The starting design was a 116-residue nanobody modelled against an endonuclease, lying across the target's strands and reaching the helices beside them.

Target sequence: MTEDNKTTTWWVYFLRCNDNSLYAGVTTDIQRRIAEHNNSKLGAKYTRARRPVSLAYLEAADNKSSACKKEYQIRHLTKAKKEQLVSIFNHK

Starting design: QLQLVESGGGLVQAGGSLRLSCTASGSTRMMGWFRQGPGKEREFVAVIIVRNGQEYYVDSVKGRFTISRDNAKNTLYLQMNSLKSEDTAVYYCAASSRGYSVFRYWGKGTRVTVSS

The predicted pose of the binder on its target:
Amino acid sequence: MTEDNKTTTWWVYFLRCNDNSLYAGVTTDIQRRIAEHNNSKLGAKYTRARRPVSLAYLEAADNKSSACKKEYQIRHLTKAKKEQLVSIFNHK
Amino acid sequence: QLQLVESGGGLVQAGGSLRLSCTASGSTRMMGWFRQGPGKEREFVAVIIVRNGQEYYVDSVKGRFTISRDNAKNTLYLQMNSLKSEDTAVYYCAASSRGYSVFRYWGKGTRVTVSS
């Protein structure tokens, strides 16, 4: 379903947390998921403890497998490399 | 090389509307709008996925701005309604031509000034 569904977009993202850390995630509904991180018990434990959070980086993937692989890659980058992605997304 | 050319910027009163256009010279997979206000860093505004039309908007413009695309004309639009002074910025069209991970191509920008 999800891999071949033309109407589904998989989003891979960073959120900037109130302690200046970056949280990585994947979702099919970025608007809803960011709202959950900020306003709901459905947000991740990490982000619920560090509200407010804001979008710092966004990319899309064709399917869940690609999105999860990319999320794993960006989550495991050093802080400096994560900040480079954020900088490229916003400035360069 | 993919080229992006914006147009449609101008001076408008608060509460007014403008429609920005961006024509792409080749294939795109993801297109979006960014803006840079006076003394501010460039910020994301909205994105559309060419394949399926899915959109996302930064919260500050949701409900007021609409991103859309005309495939036949290879043109991206941003309809901006209920404009506020805070929307004053140079607006940039951005695109990817392969994949969805980097907005590699950028236009030179079109200036929008919202007066009170």

The structures and binding changes described here were all computed, not measured. Residues are numbered sequentially along each chain, without an antibody numbering scheme.

The binder's F34, F44 and F103 gathered around target F89, while its V47 and I49 rested on target W11. Binder Y56 lay against target I30, Q31, I34 and L55. Hydrogen bonds tied binder N52 and Q54 to target T9, and the backbone of binder Y100 to that of target A60. Each variant mutated the baseline, meaning the best binder so far.

The first variant combined R29Y and R51S. Binder R29 had only grazed target D62, and R51 had hydrogen-bonded to the backbone of target K6. The predicted interface became neither stronger nor weaker, so the baseline stayed. The tyrosine leaned on target A60 and bonded to D62, while the serine found no steady partner. Gains and losses may have cancelled, or neither mattered much.

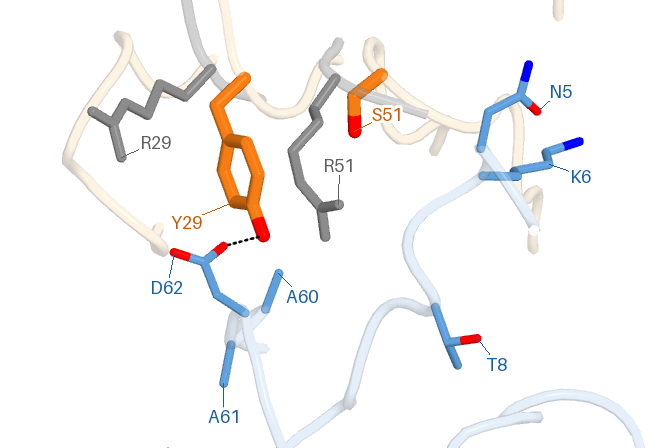
R29Y and R51S, with old side chains gray, new ones orange, and target residues including K6, A60 and D62 blue. Only one of the repeated predictions is pictured each time, with dashes for its possible hydrogen bonds; the text counts only contacts that most of the models share.

R51Y and Q54L changed that same arginine and the glutamine that bonded to the side chain and backbone of target T9. The computed verdict was strongly destabilizing for binding, and the pair was dropped. No reliable pose emerged. Leucine's side chain cannot make the glutamine's hydrogen bonds, a plausible cause, though the tyrosine may have contributed.

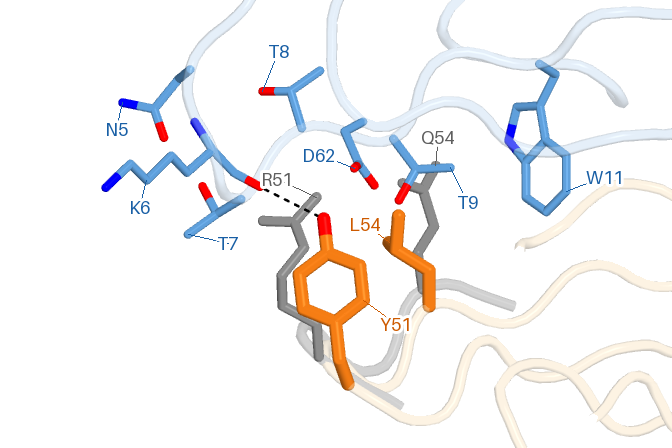
Q54L and R51Y near target K6, T9 and W11.

Next came S101M and F103S. Binder S101 had touched target E59 and made a backbone hydrogen bond with target Y57, while F103 had sat against target F89. According to the model, the mutations decreased binding, and they were not kept. Methionine reached F89, but the new serine held nothing. A flexible chain may have been a poor substitute for ring-to-ring packing.

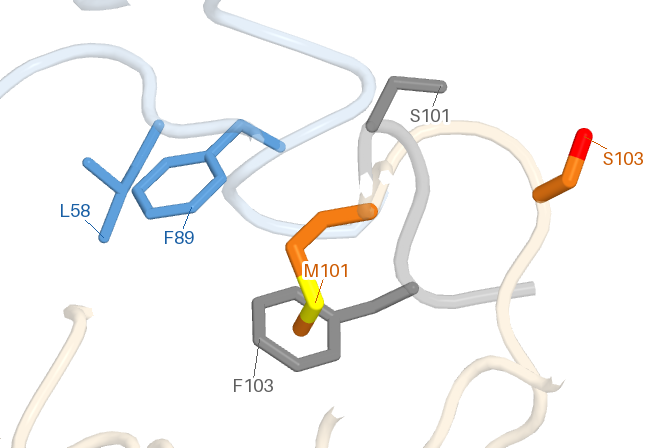
S101M and F103S beside target L58 and F89, with the old binder laid onto the new pose.

R29F and V102T replaced the arginine at the edge of target D62 and a valine with no stable target contact. Predicted binding was much stronger, and this variant became the baseline. F29 settled on target A60, while T102 packed against target Y57 and hydrogen-bonded to the backbone of L58. Binder Y100 also shifted toward target S66 and K70. Threonine is about valine's size but carries a hydroxyl, which probably suited the exposed strand backbone, although neither mutation was tested alone.

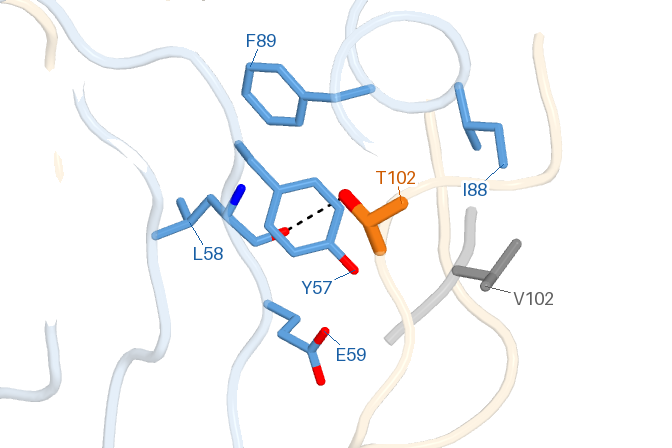
V102T beside target Y57, L58 and E59.

E55T, S101K and R104D followed. Binder E55 had no regular partner, S101 now only brushed target E59, and R104 lay against target I88. Predicted affinity went up, and all three mutations joined the baseline. The contacts did not explain the gain: T55 and D104 held nothing steadily, and K101 still only brushed E59. Longer-range attraction between that lysine and glutamate was one possibility.

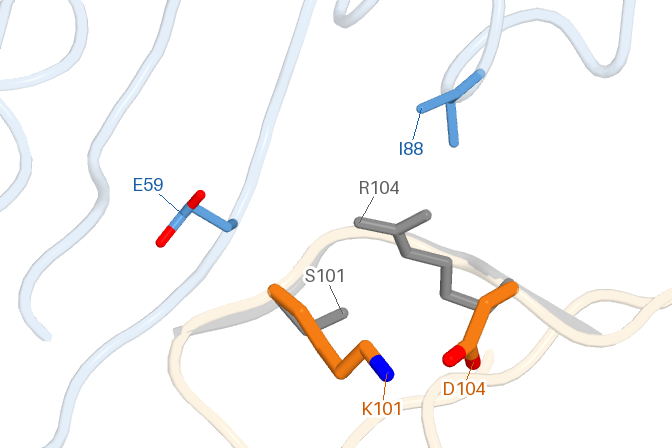
S101K and R104D with target E59 and I88.

I49W and T102R enlarged the isoleucine resting on target T9 and W11 and the threonine at target Y57 and L58. The model expected greatly diminished binding, so the baseline held. W49 kept its neighbours and reached target A60, but binder V47 lost W11 and binder Q54 lost a bond to T9. R102 left the strand for target I88. Both sites may have been too tight for the added bulk.

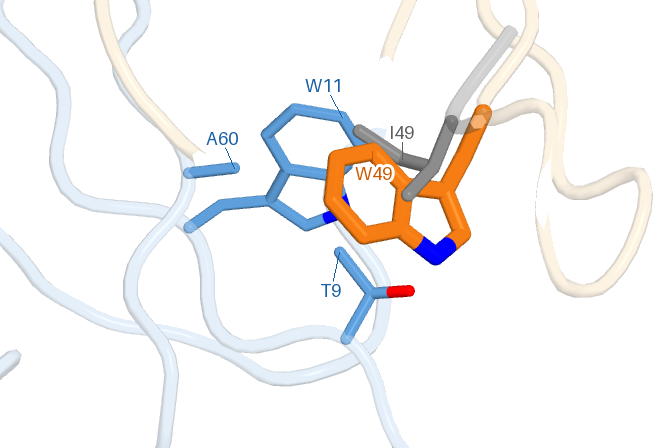
I49W among target T9, W11 and A60.

Another variant carried V50T, R51S and Q54N. In the baseline, binder V50 had no steady contact, R51 now formed a salt bridge with target D62, and Q54 bonded to target T9 and T28 while touching W11. The modelled interface was about as strong as before, and the mutations were left behind. T50 and S51 made no lasting contacts, and N54 retained a bond to T9. The salt bridge therefore looked dispensable here.

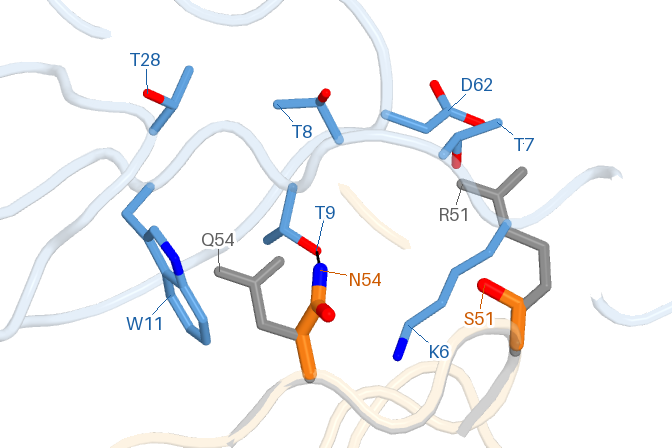
Q54N and R51S near target T9, W11, T28 and D62.

R51S, Q54F and T102Y altered the binder's links to target D62, to T9 and T28, and to Y57 and L58, respectively. The set was predicted to be highly destabilizing for binding and was discarded. S51 had no partner, F54 lay on target T8 and T9, and Y102 moved to target L85 and I88. Since R51S had been tolerated earlier, the likelier problem was trading small hydrogen-bonding groups for large rings.

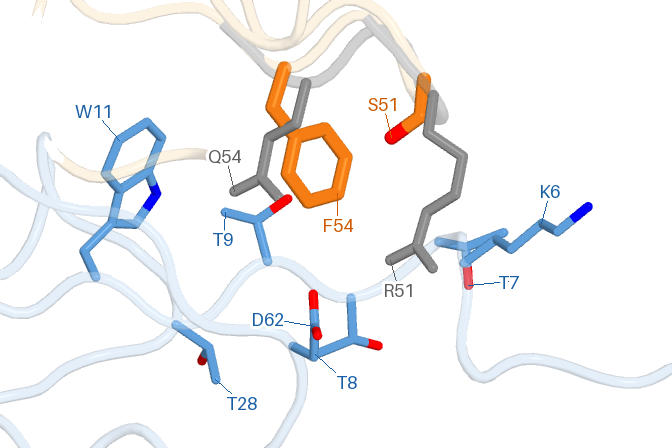
Q54F and R51S near target T8, T9, W11 and D62.

R51D and T102D put aspartates in place of the arginine paired with target D62 and the threonine bonded to target L58. In the model, this sharply decreased binding and left no dependable pose, so the baseline remained. Negative charges near target D62 and E59 could have been repelled, but there were no contacts to confirm it.

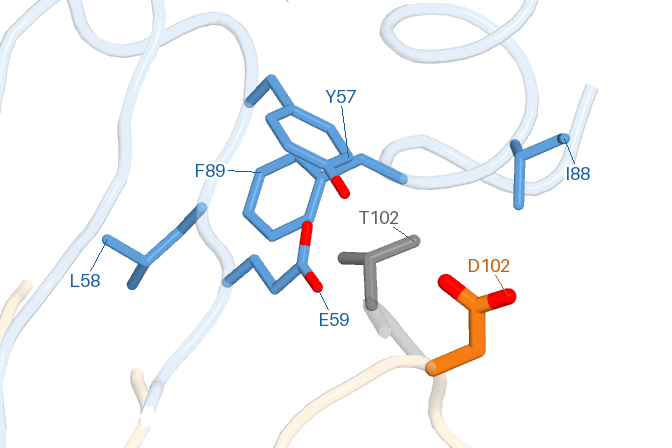
T102D beside target Y57, L58 and E59.

I49V, R51L and Q54G shortened the side chains covering target T9 and W11 and removed the charge facing target D62. Computed binding was weaker, and the variant was set aside. V49 held W11 but lost T9, L51 had no stable contact, and G54 scarcely reached the target. The patch probably lost useful packing and hydrogen bonds.

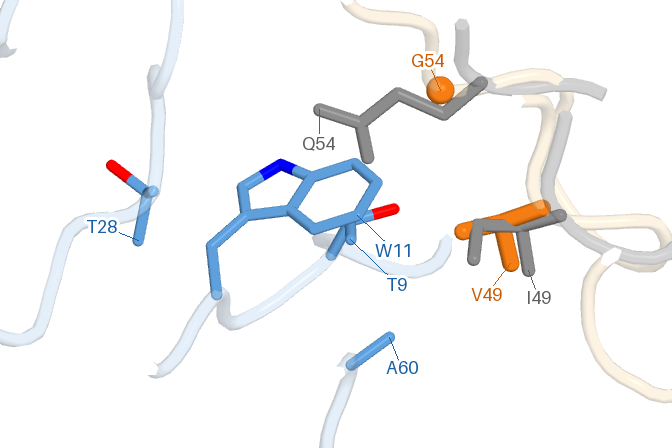
I49V and Q54G with target T9, W11 and T28.

R51S and Q54N then returned alongside K101S, changing the partners of target D62 and T9 plus the lysine that skimmed E59. Predicted affinity went far down, and the baseline was retained. N54 bonded to target T7 and T9, S51 was unengaged, and S101 still skimmed E59. The first two mutations had been tolerated with V50T, so suspicion fell on losing the lysine's charge. Its slight contact offered little explanation, and V50T might also have compensated earlier.

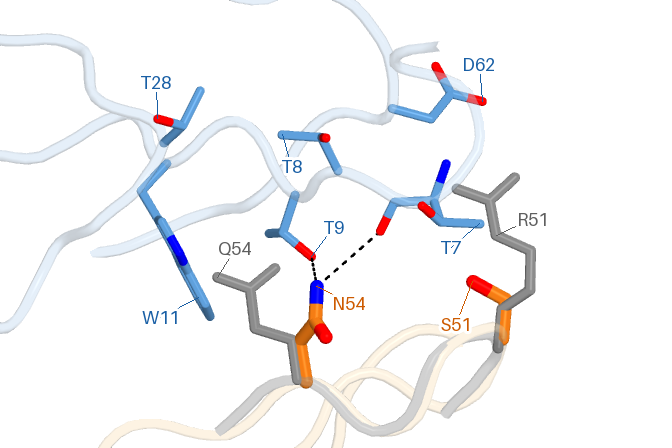
Q54N and R51S with target T7, T9, W11 and D62.

M30G and I49L changed a methionine in glancing contact with target L58 and E59, and the isoleucine on target T9 and W11. The model expected much poorer binding, and neither was kept. G30 lost touch, while L49 packed on the same residues as before. Elsewhere, binder Y100 lost its backbone bond to target A60. Glycine may have loosened the binder, or leucine's different branching may have nudged its neighbours.

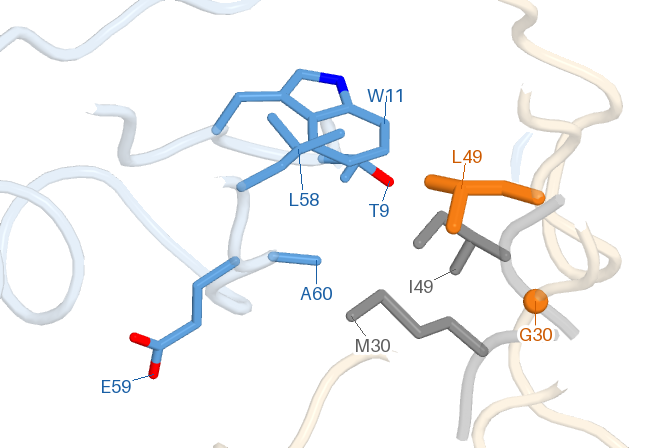
I49L and M30G near target T9, W11, L58 and E59.

F29L and Y100L replaced rings that had rested on target A60 and on target A61 and S66, respectively. The predicted interface was essentially as strong, leaving the baseline in place. L29 made only faint contact, but L100 packed on target S66 and K70 and preserved the backbone bonds with A60 and K70. Such bonds need no particular side chain, which may explain the tolerance.

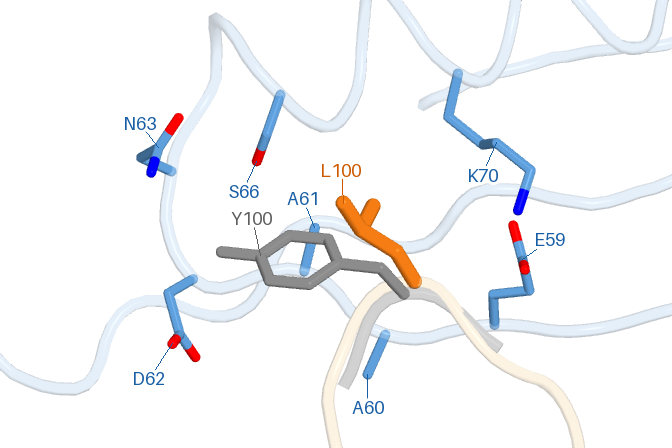
Y100L among target A60, S66 and K70.

N52P, T102N and F103Y changed the asparagine bonded to target T7 and T9, the threonine at target Y57 and L58, and the ring on target F89. The prediction was severely destabilizing for binding, and the variant was dropped. With no trustworthy pose, the cause stayed open. Proline removes hydrogen-bonding groups and constrains the backbone, while the other mutations added polarity near a hydrophobic patch.

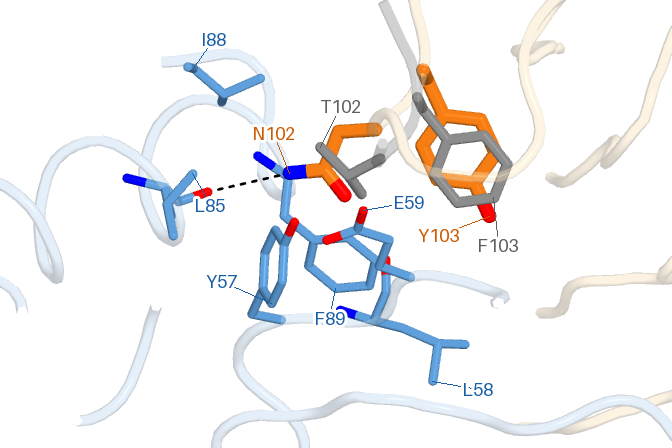
T102N and F103Y near target Y57, L58 and F89.

F29Y and S97G altered the ring on target A60 and a serine with no consistent contact. According to the model, binding was largely unaffected, so the baseline stood. Y29 kept A60 and added a hydrogen bond to target D62, while G97 remained unengaged. The new bond may have done little more than replace one to water.

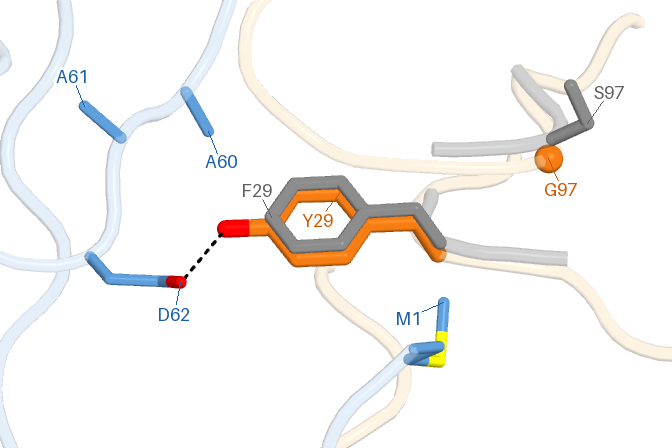
F29Y and S97G with target A60, A61 and D62.

N52T, Y56W and K101H changed the asparagine at target T7 and T9, the tyrosine against target I30, Q31, I34 and L55, and the lysine near target E59. Predicted binding was far weaker, and the mutations were not adopted. No convincing pose formed. Tryptophan may have crowded the helix, though lost hydrogen bonds at binder position 52 or reduced charge at 101 could also have been responsible.

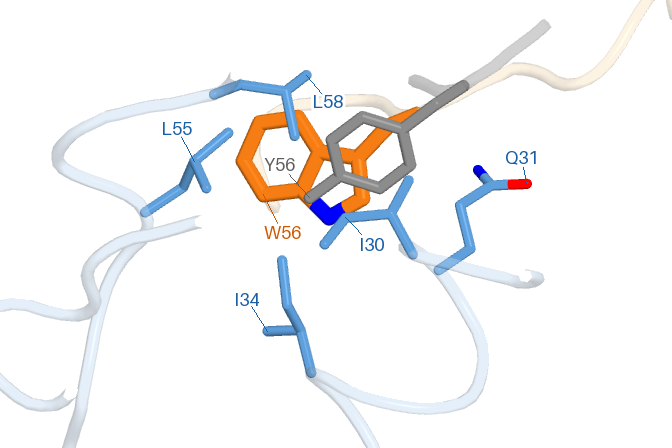
Y56W beside target I30, Q31, I34 and L55.

The best design overall carried R29F, E55T, S101K, V102T and R104D. It had a confidently modelled interface and was predicted to bind far better than the start.

Final design: QLQLVESGGGLVQAGGSLRLSCTASGSTFMMGWFRQGPGKEREFVAVIIVRNGQTYYVDSVKGRFTISRDNAKNTLYLQMNSLKSEDTAVYYCAASSRGYKTFDYWGKGTRVTVSS

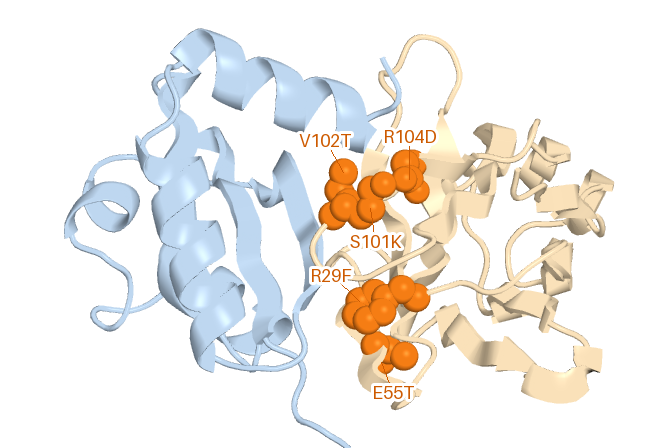
The final complex, with the target pale blue, the binder pale orange, and side chains that differ from the start as orange spheres.

Against this target, the predictions favored hydrophobic packing framed by hydrogen bonds. The binder's F34, F44 and F103 surrounded target F89, its V47 and I49 covered target W11, and its Y56 met the helix around target I34. Small, hydroxyl-bearing T102 suited the target strand at L58, and amide side chains at binder 52 and 54 suited target T9. Lysine at binder 101 appeared helpful, for less certain reasons.

Binder position 29 accepted phenylalanine, tyrosine or leucine, 100 accepted leucine with its backbone bonds intact, and 51 could do without its salt bridge. The predictions disfavored variants that replaced I49, N52, T102 or F103, stripped the amide from 54, enlarged Y56, or put glycine at 30. Because mutations always came in groups, these are warnings about combinations, and each position's share remains an inference.